# Side-chain substitutions in a minibinder against an antibiotic biosynthesis monooxygenase

A loop proline, its ring approached by several binder side chains at once, was the landmark of the site examined here. The target was an antibiotic biosynthesis monooxygenase from a Dehalococcoidia bacterium, and the binder was a helical protein of 70 residues.

Target sequence: MQSPPSCSRLQDIPCRDGGIAPLARQCRNGRVRFPAPVLYDAPAETTRRRAPMPTVGVVARFTIQADKTDEFARVANEFVVAPSQQEKGCIRYELWQDNEDPTIFAMVEEWESDEDLNAHLANAGSRGGPSLGDYMAGPPDMRRFSKTGG

Starting binder sequence: QIYSKQDLIDLARRKFKEYSERNGKTEEKFQKFFQTVKDKILSMSPEAASKVYKMLKDDPPDSLVAYFLV

A model of the two together, with the target as the first chain:
Amino acid sequence: MQSPPSCSRLQDIPCRDGGIAPLARQCRNGRVRFPAPVLYDAPAETTRRRAPMPTVGVVARFTIQADKTDEFARVANEFVVAPSQQEKGCIRYELWQDNEDPTIFAMVEEWESDEDLNAHLANAGSRGGPSLGDYMAGPPDMRRFSKTGG
Amino acid sequence: QIYSKQDLIDLARRKFKEYSERNGKTEEKFQKFFQTVKDKILSMSPEAASKVYKMLKDDPPDSLVAYFLV
Repeated sequence: MQSPPSCSRLQDIPCRDGGIAPLARQCRNGRVRFPAPVLYDAPAETTRRRAPMPTVGVVARFTIQADKTDEFARVANEFVVAPSQQEKGCIRYELWQDNEDPTIFAMVEEWESDEDLNAHLANAGSRGGPSLGDYMAGPPDMRRFSKTGG
Repeated sequence: QIYSKQDLIDLARRKFKEYSERNGKTEEKFQKFFQTVKDKILSMSPEAASKVYKMLKDDPPDSLVAYFLV
């Protein structure tokens, strides 16, 4: 008569950045010191269709020099927004201006994968045009997001 | 204090390496990524490079990436 299995369950490790995180191993309960059978940890995972990798959202926020906001918008739309919309995996790439503070802008983006976004960043030097940093009044912010639904 | 272009290159190297590691990039992709940024820094005036260094030195790597690669 054997006790119930001591190994409990597989730990699932979510994938956040488009990569596959290592799974935590199931119970590392080595064999009990006494001669007891090692319980089979878990059935092999059944093959099932995996969902496509989720898209990646980006919001980048800029504070632009007050006397350069119109020029920044024109330059960014011509040399950054328009070319970026043609890149592999680009779902959305838009420049938005704050309604109350005209020096504040946001680039709102969506990409099919982290890989596509990383390729976009790696290709920034090929776009030509003025450096957008030259328009900034302070450090920009940029974050990556996972869609929560919808 | 006045910072040189080399100071900004060194800052950028550290921040982009951190950014690349966080986002799973290989060393080869890191070098292309960083070469773009280095070329932009070398084209700056010394005064501009010092300003940018002061602007970015205490911010996360994401700020430097956005500054140079947006």

All structures and outcomes below were computed by a model that predicts structure, and real binding may differ.

The proline was target Pro139, and it met the binder's third helix and the loop after it. The binder's fourth helix lay against target Pro140 and Met142, with the end of the chain reaching target Phe62. Its first two helices faced the target helix bearing Asn118, Leu121 and Ala122. Each round made one substitution in the best design so far, called the incumbent, and was judged against it.

1. Asp59Gln altered the loop after the binder's third helix, where the aspartate rested against target Pro139. The variant was a better predicted binder and became the incumbent. Gln59 touched the same proline, while binder Val70 gained contact with target Met107. A neutral amide may have suited the nonpolar ring better than a carboxylate, which is costly to shield from water.

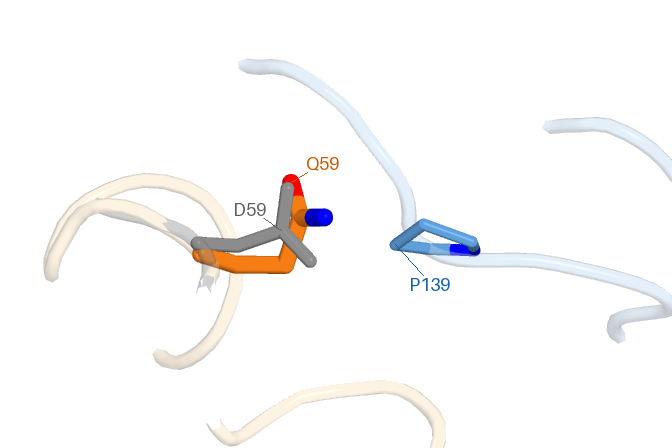
Asp59Gln beside target Pro139, with the old side chain in gray, the new one in orange and the target in blue. Dashes in these pictures mark polar contacts in a single prediction; the discussion ignores those that don't recur across predictions.

2. Phe33Met replaced a ring on the second helix that lay against target Asn118, Leu121 and Ala122. The substitution was predicted to be beneficial and was carried forward. Met33 only grazed Leu121 and Ala122, but binder Tyr19 settled against Leu121 and binder Lys32 gained a hydrogen bond to target Asn123. Binder Val70 lost its backbone hydrogen bond to target Arg127. The slimmer, flexible side chain perhaps let its neighbors sit more comfortably on the target helix.

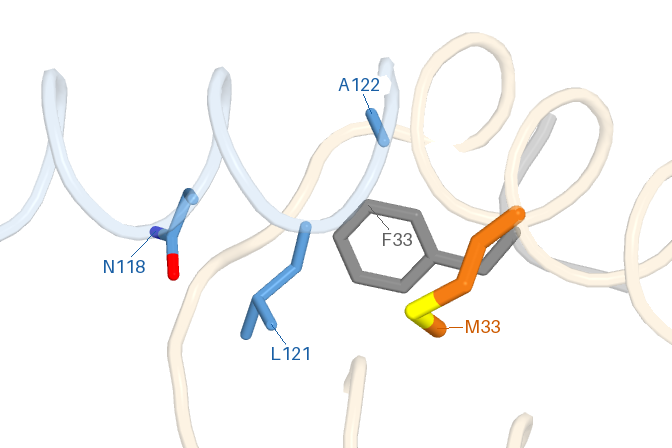
Phe33Met with target Asn118, Leu121 and Ala122.

3. Lys29Asp reversed a charge on the second helix, where the lysine stretched across target Asn118, Ala119 and Ala122. The change was predicted to be neutral, and the incumbent stayed. Asp29 reached only Ala122. Binder Lys25 gained a hydrogen bond to Asn118 as binder Tyr19 lost one to target Arg144, so gains and losses may have balanced.

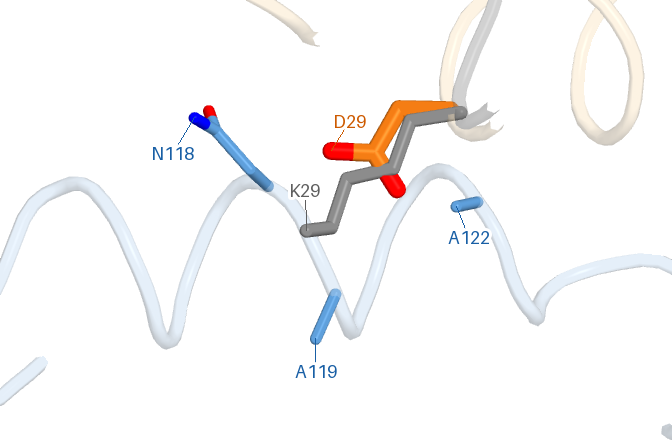
Lys29Asp with target Asn118, Ala119 and Ala122.

4. Ala48Gly removed a methyl group from the third helix, at a position with no stable target contact. The two designs were about level by the score, and alanine was retained. Glycine likewise made no lasting contact. It generally destabilizes helices, but no such cost was evident here.

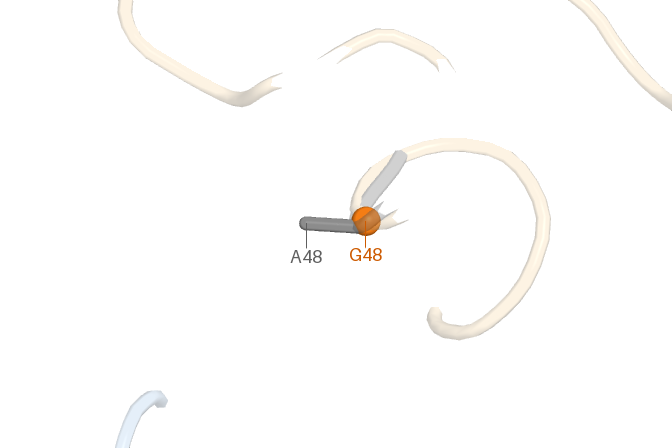
Ala48Gly, with no target residue near enough to be drawn.

5. Val70Ile enlarged the binder's terminal residue, which touched target Phe62 and Met107. The variant was neither a better nor a poorer predicted binder and was set aside. Ile70 kept both contacts, and its backbone formed hydrogen bonds to target Tyr93 and His120. Valine apparently already supplied the useful nonpolar contact, though why the added bonds brought no gain was unclear.

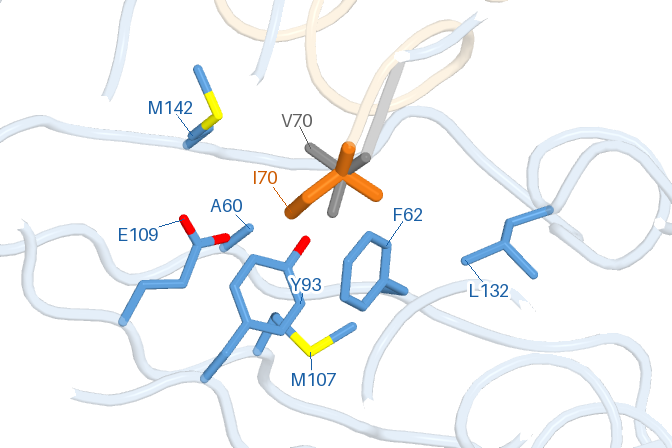
Val70Ile among target residues including Phe62, Tyr93 and Met107.

6. Leu56Asn put a polar amide on the third helix, where leucine leaned on target Pro139. This substitution was predicted to be deleterious and was rejected. Asn56 scarcely reached Pro139 and Pro140. Binder Val65 also parted from target Leu121, and binder Tyr67 from target Met136. New hydrogen bonds, from binder Lys40 to the backbone of target Gly129 and from Tyr67 to target Asp134, did not compensate. Asparagine, being polar and a poor helix former, may have unsettled the packing well beyond its own position.

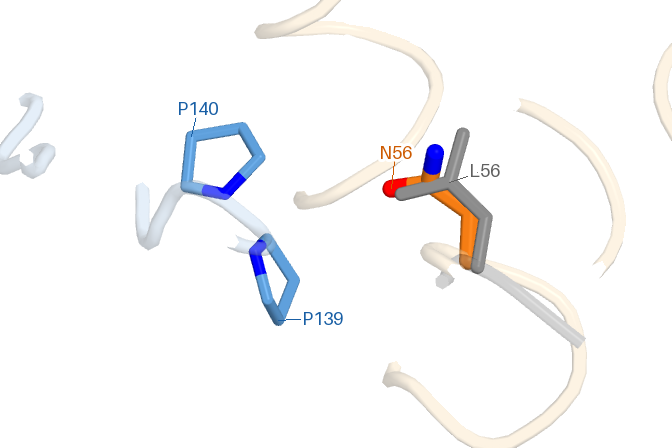
Leu56Asn with target Pro139 and Pro140.

7. Met55Trp introduced a large ring on the third helix, where methionine covered target Gly138 and Pro139. By the score the variant was comparable to the incumbent, which was kept. Trp55 extended over target Met136 and Ala137 as well, and binder Lys29 formed a salt bridge with target Glu115. However, binder Leu56 lost contact with Pro139, as did binder Tyr19 with target Leu121. The added bulk seemed to redistribute contact without improving the overall fit.

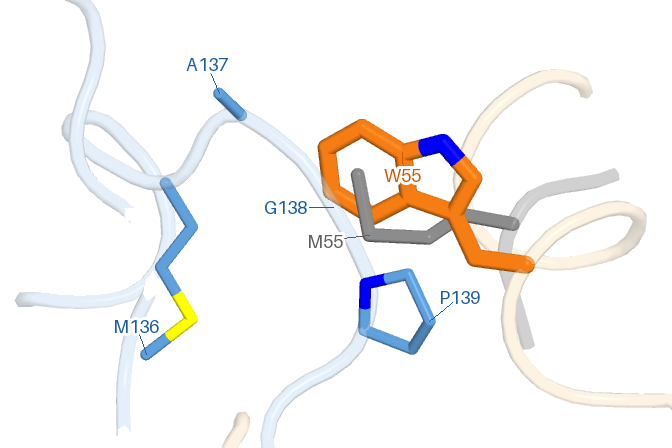
Met55Trp with target Met136, Ala137, Gly138 and Pro139.

8. Lys32Gln removed a charge from the second helix, where lysine touched target Ala122 and hydrogen-bonded to Asn123. The predicted effect was neutral, so lysine remained. Gln32 still lay against Ala122 and bonded to that residue's backbone in place of Asn123. One polar contact probably stood in for the other.

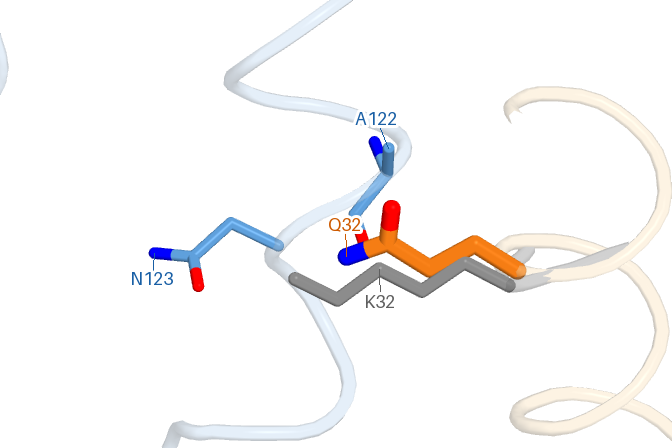
Lys32Gln with target Ala122 and Asn123.

9. Lys25Val changed the loop between the first two helices, where lysine rested on target Asn118. The variant was superior by the score and became the incumbent. Val25 kept the contact with Asn118. Elsewhere, binder Arg22 came near the similarly charged target Arg143 and binder Leu56 eased away from target Pro139, neither an obvious advantage. The contacts did not explain the gain, although a short, branched side chain may have made the loop less mobile.

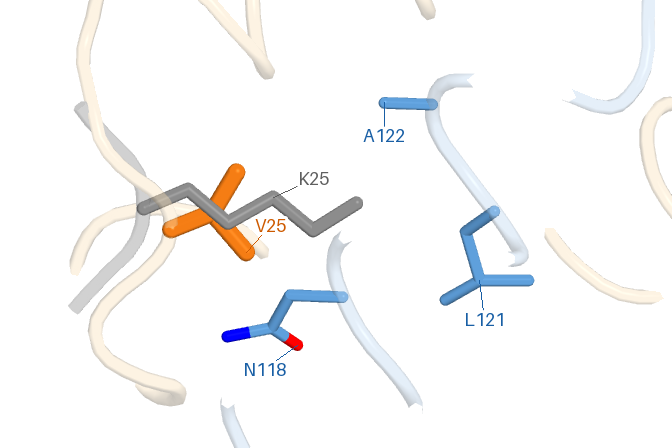
Lys25Val with target Asn118, Leu121 and Ala122.

10. Leu56Met returned to the third helix, where leucine now only brushed target Pro139. The result was a similar predicted binder, and leucine was kept. Met56 restored close contact with the proline. Taken with round 6, this suggested that a nonpolar, helix-favoring residue mattered more here than the proline contact itself.

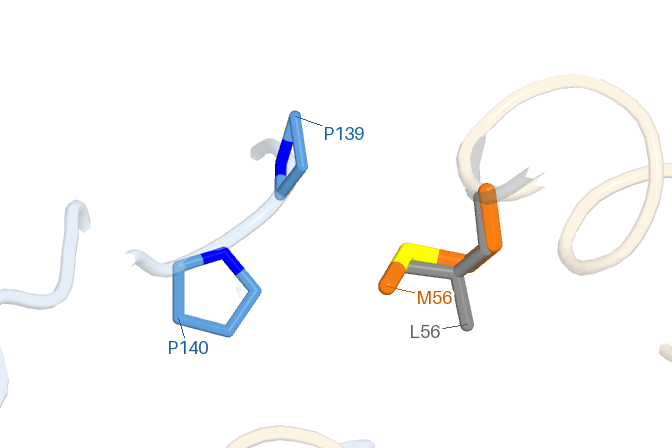
Leu56Met with target Pro139 and Pro140.

11. Asn23Trp enlarged a residue at the end of the first helix that lay against target Arg144 and hydrogen-bonded through its backbone to target Asn118. It was predicted to be neutral and was not adopted. Trp23 preserved both interactions, plausibly because neither required the side-chain amide. Binder Arg22 moved away from target Arg143, but binder Lys40 lost a hydrogen bond to target Ser131.

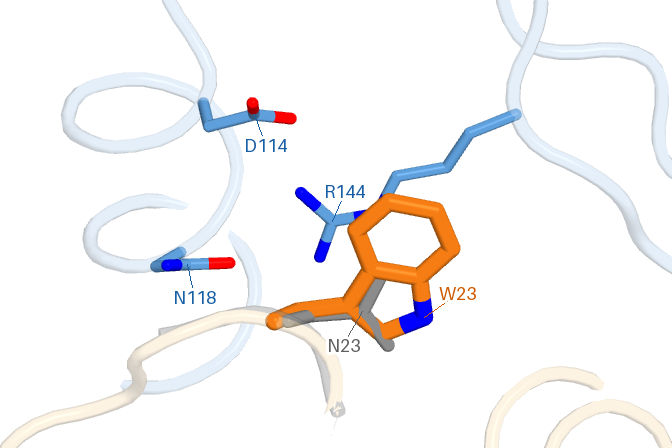
Asn23Trp with target Asp114, Asn118 and Arg144.

12. Tyr19Phe removed the hydroxyl from a first-helix residue that contacted target Leu121 and Met142 and hydrogen-bonded to Arg144. The variant was neither superior nor inferior by the score, and tyrosine stayed. Phe19 gave up the hydrogen bond but held both nonpolar contacts, which implied that the hydroxyl contributed little.

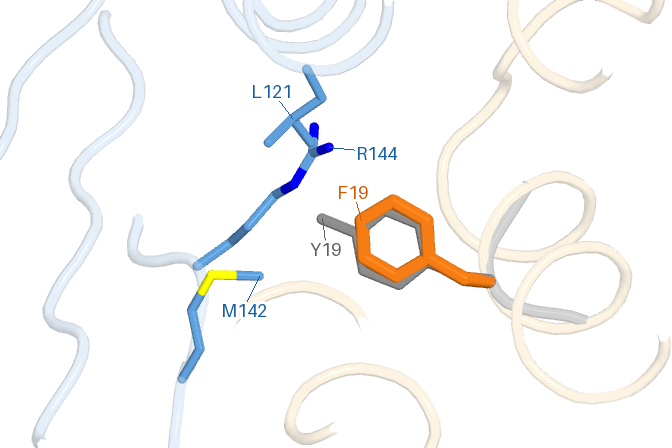
Tyr19Phe with target Leu121, Met142 and Arg144.

13. Val65Leu lengthened a fourth-helix side chain seated against target Leu121 and Met142. The prediction was neutral, leaving the incumbent in place. Although larger, Leu65 made only glancing contact with those residues. Binder Leu69 lost touch with Leu121, while binder Leu56 regained target Pro139. The binder may have shifted to accommodate the different branching at little net cost.

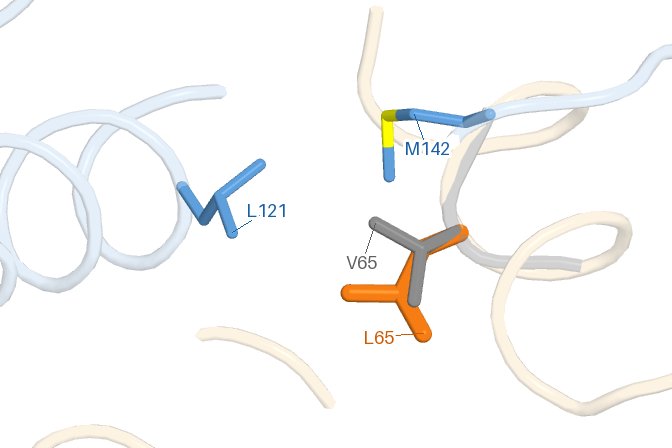
Val65Leu with target Leu121 and Met142.

14. Lys29Asp was tried again, now with Val25 present and with the lysine still spanning target Asn118, Ala119 and Ala122. Once more the variant was a comparable predicted binder and was not kept. Asp29 touched only Ala122, and binder Lys32 lost its hydrogen bond to target Asn123. Agreement between the two backgrounds suggested that neither length nor positive charge was essential at position 29.

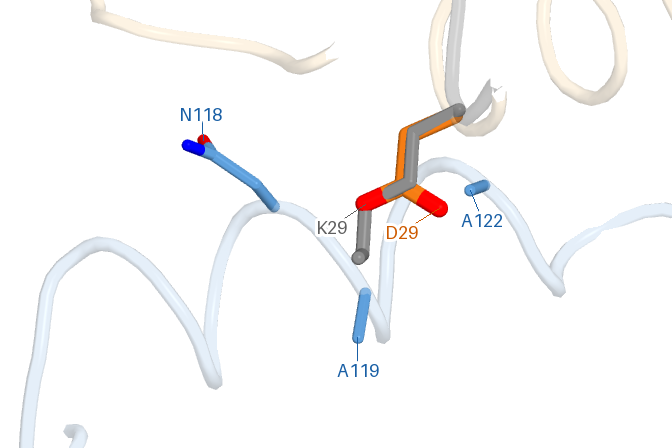
Lys29Asp beside target Asn118, Ala119 and Ala122.

15. Val70Leu altered the terminal residue, whose steady contact in this incumbent was with target Phe62. The designs were about even by the score, so valine was retained. Leu70 reached target Ala60 and Met107 in addition to Phe62, and its backbone bonded to target Arg127. As with isoleucine, the site appeared to have room for a larger aliphatic group without rewarding it.

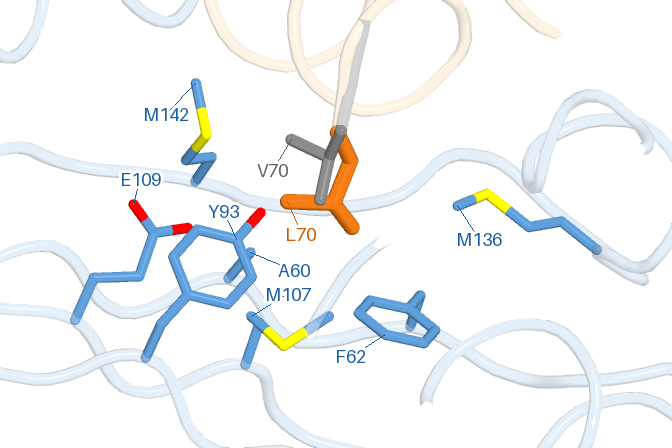
Val70Leu among target residues including Ala60, Phe62 and Met107.

16. Tyr19Ile placed a branched aliphatic residue on the first helix, where tyrosine met target Leu121, Met142 and Arg144. The variant was a poorer predicted binder and was discarded. Ile19 touched target Asn118 and Leu121 but lost both the Met142 contact and the bond to Arg144. Since phenylalanine had shed that bond without penalty, the likelier cause was loss of the aromatic ring and its reach to Met142.

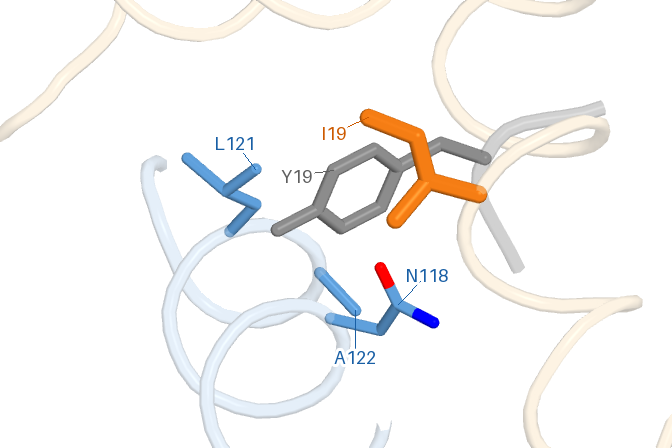
Tyr19Ile with target Asn118, Leu121 and Ala122, the old binder superimposed on the new pose.

17. Asp62Asn neutralized a fourth-helix residue that rested on target Met142. The substitution was predicted to be neutral, and the incumbent stood. Asn62 kept the contact and added a hydrogen bond to the Met142 backbone, while binder Arg22 drew away from target Arg143. The new bond may merely have replaced one made with water.

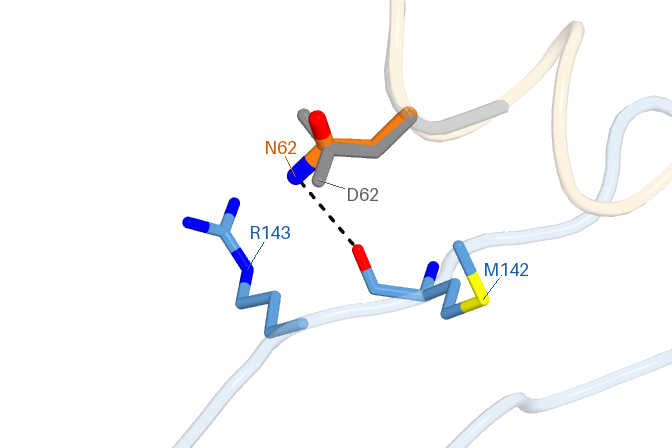
Asp62Asn with target Met142 and Arg143.

The best design overall was the incumbent from round 9, carrying Lys25Val + Phe33Met + Asp59Gln. It was a far better predicted binder than the starting design, and its interface was modelled with confidence.

Final binder sequence: QIYSKQDLIDLARRKFKEYSERNGVTEEKFQKMFQTVKDKILSMSPEAASKVYKMLKDQPPDSLVAYFLV

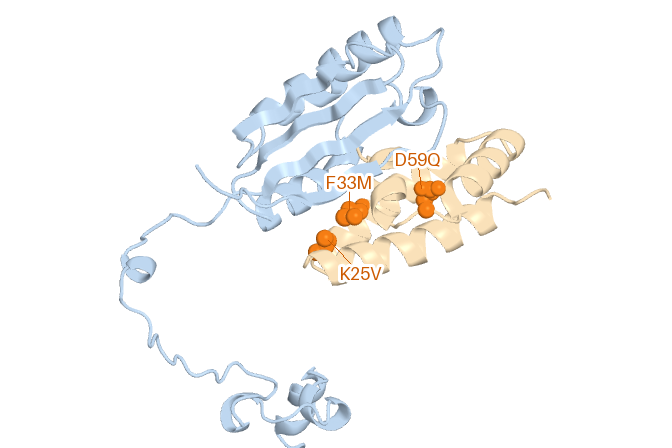
The final complex, with the target in pale blue, the binder in pale orange and the side chains that differ from the start as orange spheres.

For this target, the predictions favored a mainly nonpolar face covering target Leu121, Met142, Pro139 and Pro140. In the binder, that meant an aromatic ring at position 19, either tyrosine or phenylalanine, spanning Leu121 and Met142, together with leucine or methionine at 56. Binder Val65, Ala66, Tyr67 and Leu69 supplied much of the remaining packing, and Ser63 bonded to the target backbone, although of these only position 65 was varied. Around this core, the predictions preferred valine to lysine at binder position 25, flexible methionine to phenylalanine at 33, and neutral glutamine to aspartate at 59, beside the landmark proline.

The substitutions to avoid, by the same predictions, were polar asparagine at 56 and the shorter, nonaromatic isoleucine at 19. Larger side chains at binder positions 23, 55, 65 and 70 and changes of charge at 29, 32 and 62 were tolerated but brought no predicted benefit, even when they added contacts or hydrogen bonds.